Designing a nanobody against bacterial large ribosomal subunit protein uL22

Target sequence: MEGKAISRYVRSSPRRARLVADLVRGLPVEEAYAVLQYCRKRAATPVLKTLRSAVSNALSSAGTLQLRVEDLRIAELRIDEGPSLKRFRAMSMGRVGRVRRRTSHITVVVTSATGRV

Starting nanobody, numbered sequentially along the chain: QVQLQESGGGLVQAGGSLRLSCAASGRIFSDNDMGWFRKAPGKEREFVAAITSSDGKTYYADSVKGRFAFSRDNAKNTVYLQMNSLKPEDTAVYYCVAGFIYPVGGRYYYLPLYWGQGTQVTVSS

The predicted pose of the binder on its target:
Amino acid sequence: MEGKAISRYVRSSPRRARLVADLVRGLPVEEAYAVLQYCRKRAATPVLKTLRSAVSNALSSAGTLQLRVEDLRIAELRIDEGPSLKRFRAMSMGRVGRVRRRTSHITVVVTSATGRV
Amino acid sequence: QVQLQESGGGLVQAGGSLRLSCAASGRIFSDNDMGWFRKAPGKEREFVAAITSSDGKTYYADSVKGRFAFSRDNAKNTVYLQMNSLKPEDTAVYYCVAGFIYPVGGRYYYLPLYWGQGTQVTVSS
């Protein structure tokens, strides 16, 4: 049984998001939750939210309570580069400056480690 | 480390009220659906209530519906369980928990991940 979720246009650079993803790729979901909740990096929150969504999708696909979170592990965790967002900021004396903000797309797939529903 | 600090337990007569509080660290509070479980002597821990972090929706065990009200104060990173019309069978150690709510097939599943140390609630006849 599989669950997938994608978070698009996350305001974190792919490099920073990949550092967080590397901490949890392949782990059992419960262990991954613990790692992400204690991780001080800002990208931990969007990775955790995407993981929660993937788990919810897996449980919904099972259609019963017989598939449990303890039965799931991260099968795929991928960070793709999203578009750079252009920002305007006010500068002194009425000038407007442009800055670039990188974005990421986070893909998480979870599967049953035991082959249960 | 996860820091969940319960308070507000005590001794109360049947029909009385207590308000439990649980303060959580900011990341735990913002990243989790907060909840309460209880353990009575000779029984397994049972779910009491949960509140989502996203929109504040509340969930209750059937045994406490209509009597208990769960709320959150995001400014203080604190949740409150108002317990009214208490009965002797409500006597238990009450645990603040942090975890996740998952809807499944028209019902819900609450996964408790972190537990507080517990606070005793005793309801006398």

All structures and outcomes here are computed rather than measured, with binding judged from how each predicted interface scores.

1. Q: In the starting design, our first incumbent, CDR1 residue Asp33 forms a salt bridge with the target's Arg52, and CDR3 residue Leu113 rests against the target's Tyr33. What do Asp33Gln and Leu113Val do?
A: The variant ranks lower, and no reliable binding pose is predicted. Glutamine lacks the charge for a salt bridge and valine has less reach than leucine, so either change could be responsible.

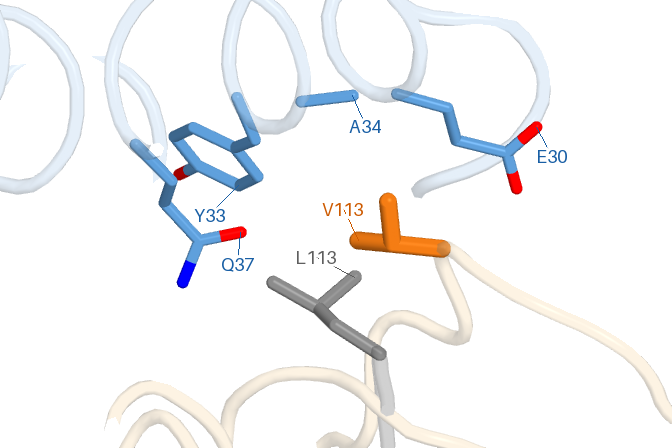
Leu113Val near target Glu30, Tyr33 and Gln37, with the old side chain gray, the new one orange and target residues blue. Each close-up shows one of several predicted models, with close polar atoms joined by dashes; a bond that most other predictions lack is treated as absent in the text.

2. Q: In CDR3, Tyr102 hydrogen-bonds to target Tyr33 and lies against target Val55, Ser56, Leu59 and Val69. Binder Tyr114 hydrogen-bonds to target Gln37 and touches target Tyr38. How do Tyr102Phe and Tyr114Glu fare?
A: This design ranks higher and becomes the incumbent. Phe102 loses the hydrogen bond but packs against the same target residues plus Arg52, while Glu114 hydrogen-bonds to target Tyr38. Elsewhere, binder Ile101 gains a backbone hydrogen bond to target Arg52. A plain ring may suit the largely nonpolar patch around it, though the changes share the credit.

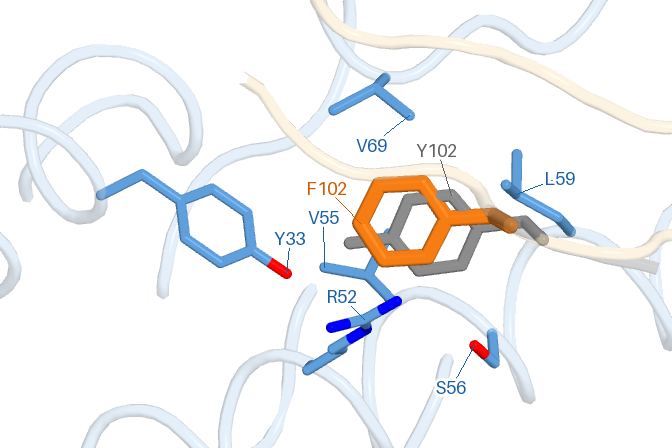
Tyr102Phe among target Tyr33, Arg52, Val55, Ser56, Leu59 and Val69.

3. Q: Binder Asn32 hydrogen-bonds to target Gln37, and binder Val104 touches target Leu59. CDR3's Tyr109 lies against target Arg68 and Val69 and hydrogen-bonds to target Glu70. What follows from Asn32His, Val104Leu and Tyr109Met?
A: The result ranks far lower, with no trustworthy pose. Histidine may fit poorly where the small amide bonded, and methionine cannot replace tyrosine's hydroxyl, but the cause is unresolved.

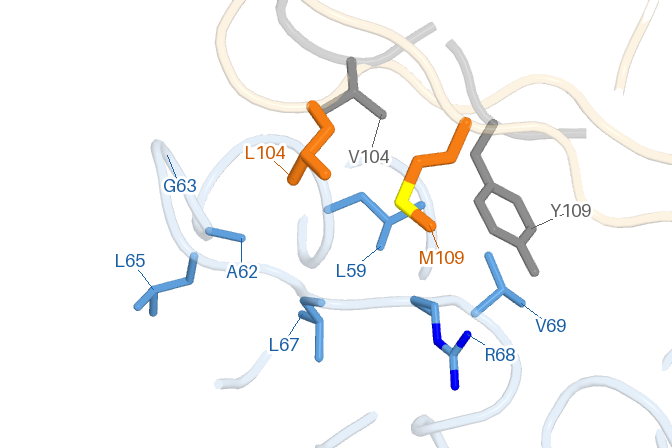
Val104Leu and Tyr109Met near target Leu59, Leu67, Arg68 and Val69.

4. Q: Binder Phe102 sits among target Tyr33, Arg52, Val55, Ser56, Leu59 and Val69, while CDR3's Arg107 only grazes target Leu65. Where do Phe102Val and Arg107Tyr leave the design?
A: Far lower in the ranking, and without a dependable pose. Valine is probably too small to cover the ring's broad footprint, although the change at 107 could also contribute.

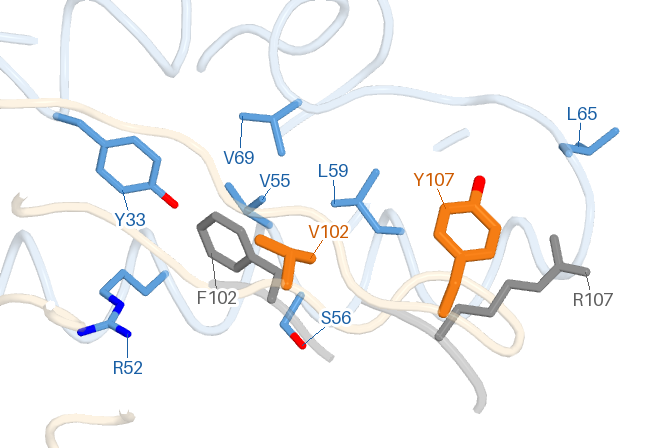
Phe102Val and Arg107Tyr with target Tyr33, Val55, Leu59, Leu65 and Val69.

5. Q: CDR1's Arg27 hydrogen-bonds to the backbone of target Cys39, CDR3's Phe100 packs against target Tyr33 and Arg52, and binder Glu114 hydrogen-bonds to target Tyr38. What happens with Arg27Leu, Phe100Gly and Glu114Leu?
A: The variant ranks far lower and cannot be placed with confidence. Leucine side chains make no hydrogen bonds, and glycine may leave CDR3 too flexible. We cannot separate these effects here.

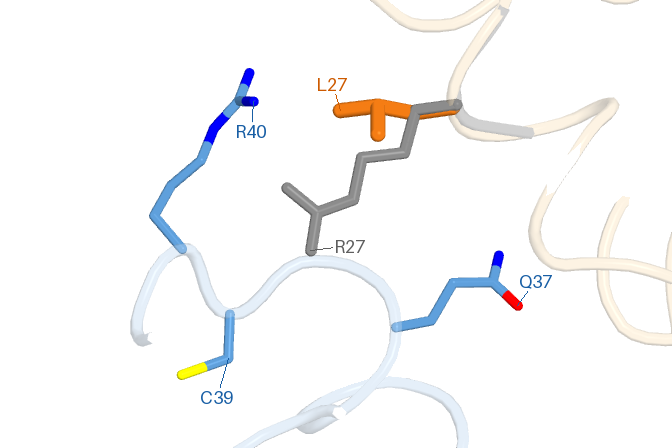
Arg27Leu, overlaid on the incumbent's pose, near target Gln37, Cys39 and Arg40.

6. Q: Binder Asn32 still bonds to target Gln37, and binder Phe100 still meets target Tyr33 and Arg52. How do Asn32Tyr and Phe100Tyr compare?
A: They rank far lower, again with an uncertain pose. Both variants with a ring at 32 have lost ground, which suggests limited room there, but the added hydroxyl at 100 may also interfere.

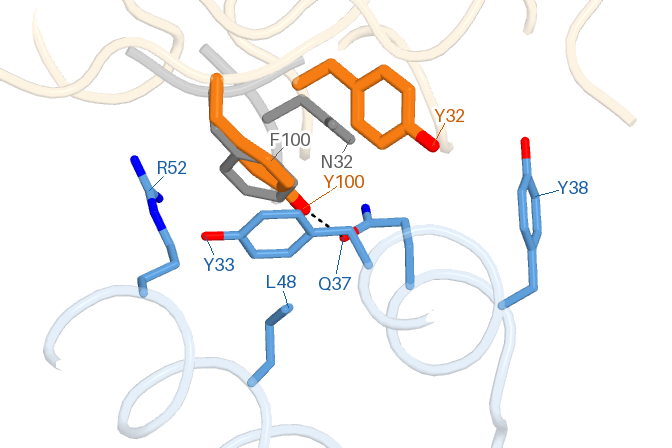
Phe100Tyr and Asn32Tyr beside target Tyr33, Gln37, Tyr38 and Arg52.

7. Q: Binder Tyr109 lies against target Arg68 and Val69 and hydrogen-bonds to target Glu70. What does Tyr109Gln do alone?
A: It ranks higher and is carried forward. Gln109 packs against target Leu59 and Arg68 and hydrogen-bonds to the backbone of target Leu67 and Val69. An amide can both donate and accept hydrogen bonds, which likely suits the exposed backbone where this target loop meets a helix.

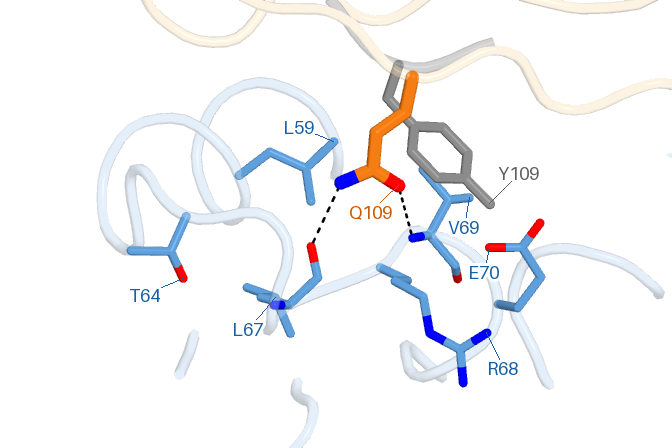
Tyr109Gln beside target Leu59, Leu67, Arg68, Val69 and Glu70.

8. Q: CDR1's Asp31 has no consistent partner, binder Ile101 makes a backbone hydrogen bond to target Arg52, and CDR3's Leu111 touches target Glu30 and Tyr33. What comes of Asp31Asn, Ile101Leu and Leu111Val?
A: The incumbent stays, as this variant ranks lower. Asn31 touches target Leu48 and makes a backbone hydrogen bond to target Arg52, but Leu101 loses steady contact. Val111 meets target Glu30 and Val69 while missing Tyr33. The losses at 101 and 111 plausibly outweigh the gains.

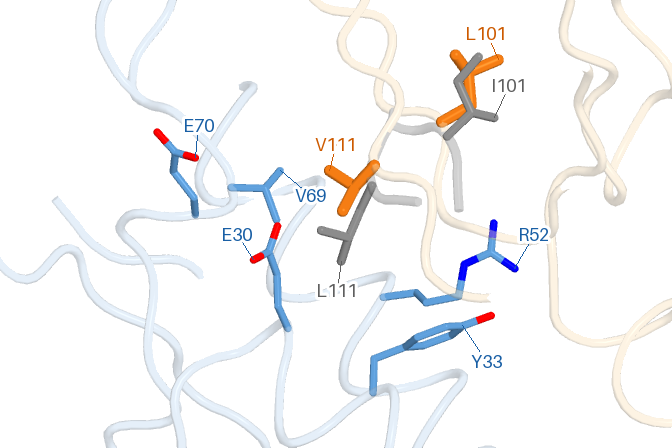
Leu111Val and Ile101Leu near target Glu30, Tyr33, Arg52 and Val69.

9. Q: Binder Leu111 and Leu113 both lean on target Tyr33, and Leu111 also meets target Glu30. How does the design respond to Leu111Tyr and Leu113Ile?
A: It ranks lower. Tyr111 adds a hydrogen bond to target Glu30 and reaches target Val69 and Glu70, while Ile113 adds target Gln37. Yet the binder loses the bonds from Ile101 to target Arg52 and from Gln109 to target Leu67. The new shapes may shift CDR3, gaining local contacts at the expense of backbone bonds.

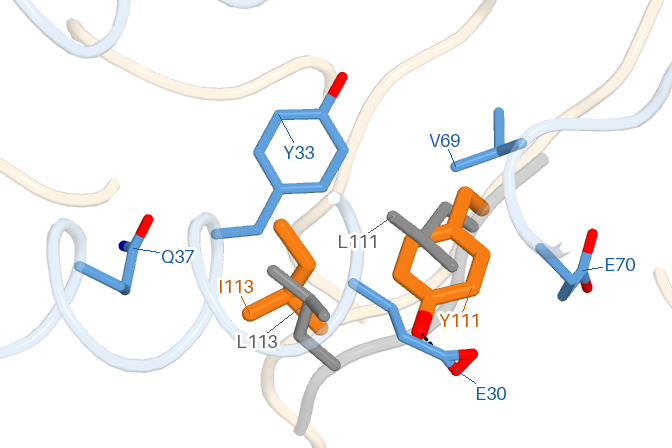
Leu111Tyr and Leu113Ile against target Glu30, Tyr33, Gln37, Val69 and Glu70.

10. Q: Binder Asp33 and the backbone of binder Ile101 both engage target Arg52, while binder Gln109 bonds to the backbone of target Leu67 and Val69. What is the effect of Asp33Trp, Ile101Asp and Gln109Phe?
A: The design drops far lower, and no convincing pose emerges. Tryptophan cannot form the salt bridge, phenylalanine cannot make the amide's bonds, and aspartate puts a charge in place of a nonpolar side chain. Any of these could matter.

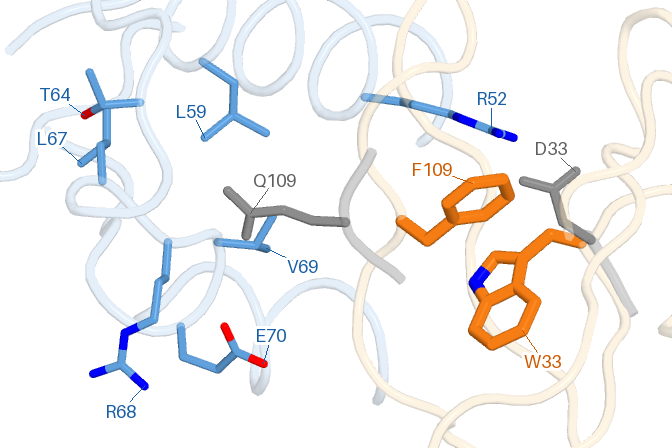
Gln109Phe and Asp33Trp, overlaid on the incumbent's pose, near target Arg52, Leu67, Arg68 and Val69.

11. Q: Binder Phe102 now contacts target Tyr33, Arg52, Val55, Leu59 and Val69, and binder Arg107 has no regular partner. How do Phe102Leu and Arg107Tyr rank?
A: Far lower, with the pose unresolved. Leucine is nonpolar but may be a poor substitute for a flat ring. As in trial 4, however, Arg107Tyr is present and could be the cause.

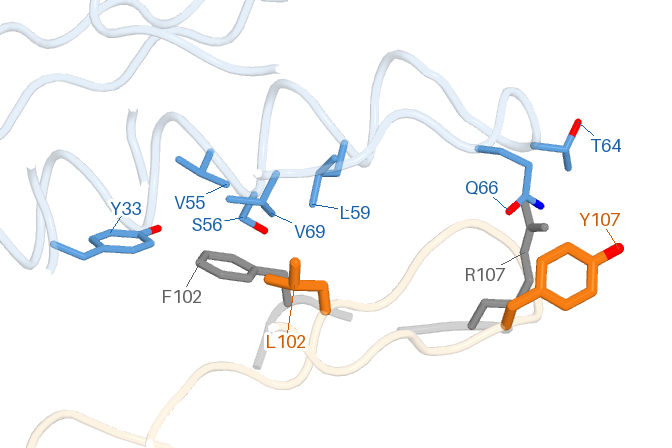
Phe102Leu and Arg107Tyr near target Tyr33, Val55, Leu59, Thr64 and Val69.

12. Q: Binder Phe100 touches target Tyr33, Leu48 and Arg52, close to Phe102 and its patch. What happens with Phe100Leu and Phe102Ile?
A: This pair ranks far lower and yields no credible pose. Every aliphatic replacement at 102 has now accompanied a large drop, this time with Arg107 intact. That points toward a need for the ring, although no trial tests it alone.

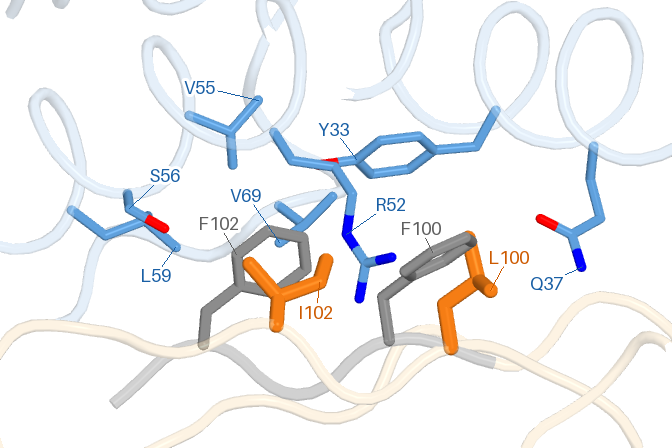
Phe102Ile and Phe100Leu among target Tyr33, Arg52, Val55, Leu59 and Val69.

13. Q: CDR1's Ile28 touches target Gln37, and CDR3's Val104 touches target Leu59. What do Ile28Lys and Val104Phe bring?
A: The design ranks higher, and both changes join the incumbent. Lys28 packs against target Gln37 and Tyr38. Phe104 covers target Leu59 and Ser60, while binder Phe102 lets go of Leu59. The long lysine chain and the broad ring may each cover more helix surface, but their contributions are not separated.

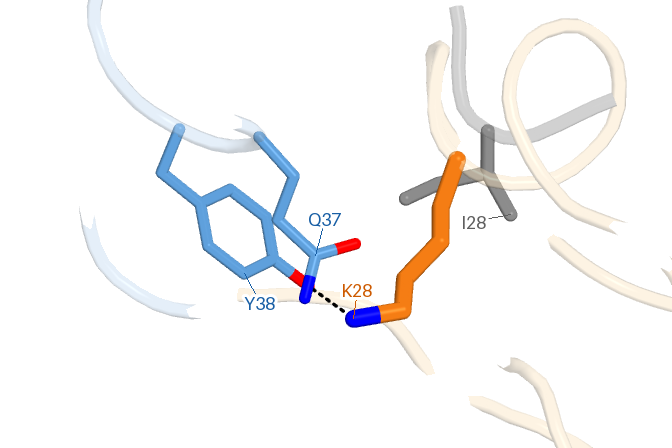
Ile28Lys beside target Gln37 and Tyr38.

14. Q: Binder Glu114 now only brushes target Tyr38. What does Glu114Tyr, a return to the starting residue, do?
A: It ranks lower, so glutamate stays. Tyr114 packs against target Tyr38, without the hydrogen bond to target Gln37 that it had at the start. This single change shows a preference for glutamate over tyrosine here, though the contacts do not explain why.

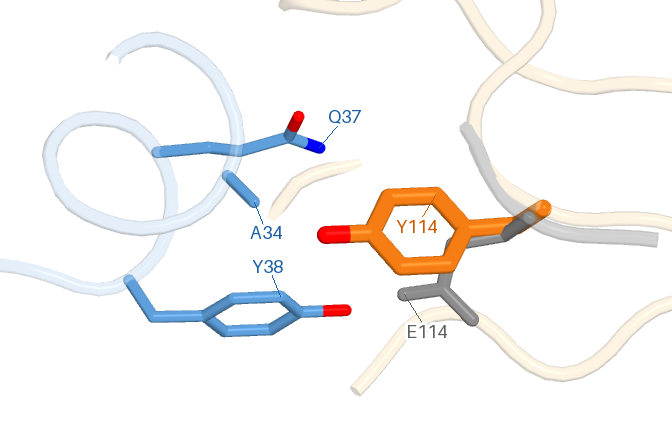
Glu114Tyr near target Ala34, Gln37 and Tyr38.

15. Q: Binder Phe100 contacts target Tyr33, Leu48 and Arg52, and binder Ile101 bonds through its backbone to that arginine. Binder Leu111 now meets target Glu30, Tyr33, Val69 and Glu70. How do Phe100Ala, Ile101Val and Leu111Met fare?
A: Together they rank higher, giving a new incumbent. Ala100 touches only target Tyr33, Val101 keeps the backbone bond, and Met111 packs against target Glu30, Tyr33 and Val69. Binder Asp31 gains a backbone hydrogen bond to target Gln37. The ring at 100 is dispensable in this setting, and smaller or more flexible side chains may let the loops settle better.

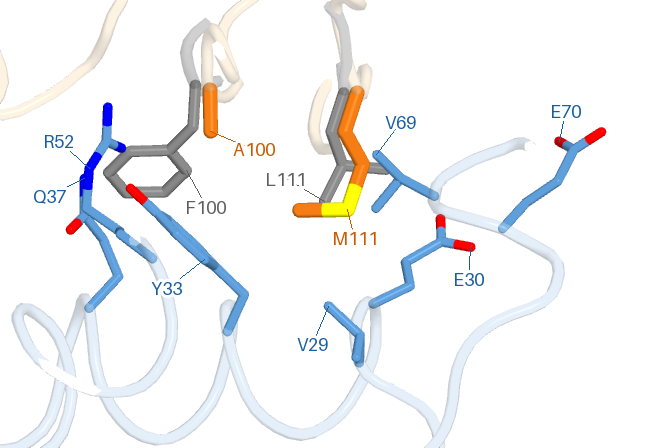
Leu111Met and Phe100Ala near target Glu30, Tyr33, Gln37, Arg52 and Val69.

16. Q: Binder Arg27 just skims target Tyr38, and binder Arg107 hydrogen-bonds to the backbone of target Gly63. What do Arg27Leu and Arg107Lys do?
A: The variant ranks about level, and the incumbent is kept. Leu27 makes no lasting contact, and Lys107 only grazes target Gly63. Both positions seem peripheral in this design, which hints that Arg27Leu was not the main problem in trial 5.

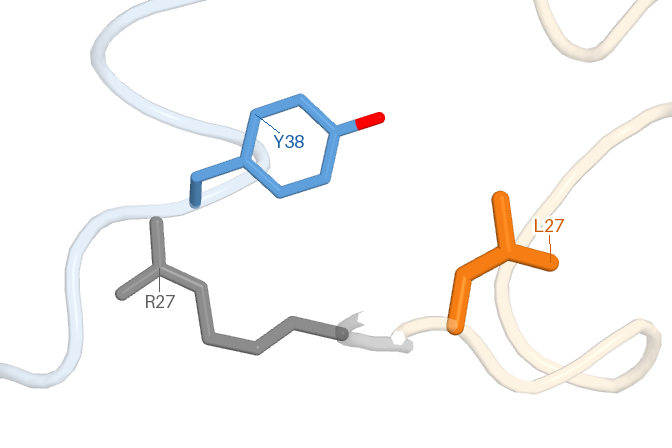
Arg27Leu near target Tyr38.

The best design overall comes from trial 15. It ranks far higher than the start, has a confidently predicted interface, and carries Ile28Lys, Phe100Ala, Ile101Val, Tyr102Phe, Val104Phe, Tyr109Gln, Leu111Met and Tyr114Glu.

Final sequence: QVQLQESGGGLVQAGGSLRLSCAASGRKFSDNDMGWFRKAPGKEREFVAAITSSDGKTYYADSVKGRFAFSRDNAKNTVYLQMNSLKPEDTAVYYCVAGAVFPFGGRYQYMPLEWGQGTQVTVSS

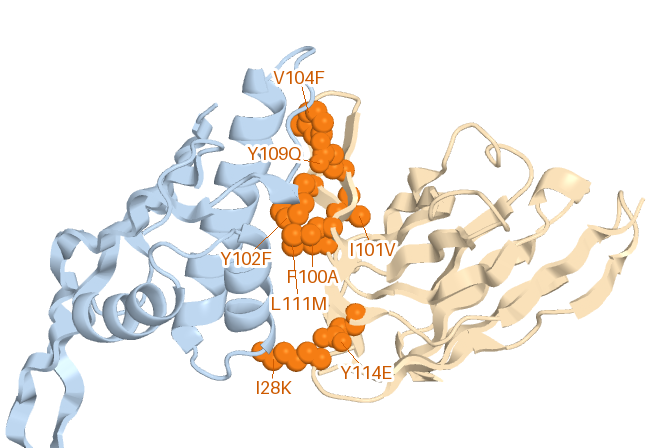
The final complex, with the target pale blue, the binder pale orange and side chains that differ from the start as orange spheres.

What does this target want from a binder? The predictions favor nonpolar CDR3 side chains laid across its helices. Target Tyr33 is the hub, met by binder Ala100, Phe102, Met111 and Leu113. Phe102 also reaches target Arg52, Val55 and Val69, while Phe104 covers target Leu59 and Ser60.

Around this core, the predictions favor well-placed polar groups: an acid at binder 33 for target Arg52, a small amide at binder 32 for target Gln37 and Tyr38, and glutamine at binder 109 for the backbone of target Leu67 and Val69. Isoleucine or valine at binder 101 keeps the backbone bond to target Arg52, and glutamate is preferred to tyrosine at binder 114.

The predictions disfavor aliphatic residues at binder 102, rings at 32, loss of the charge at 33, tyrosine at 107, and valine or tyrosine at 111. These changes were tested only in combination, so the cautions are provisional. Added contacts alone are a poor guide, especially when they cost the backbone hydrogen bonds that appear to hold CDR3 in place.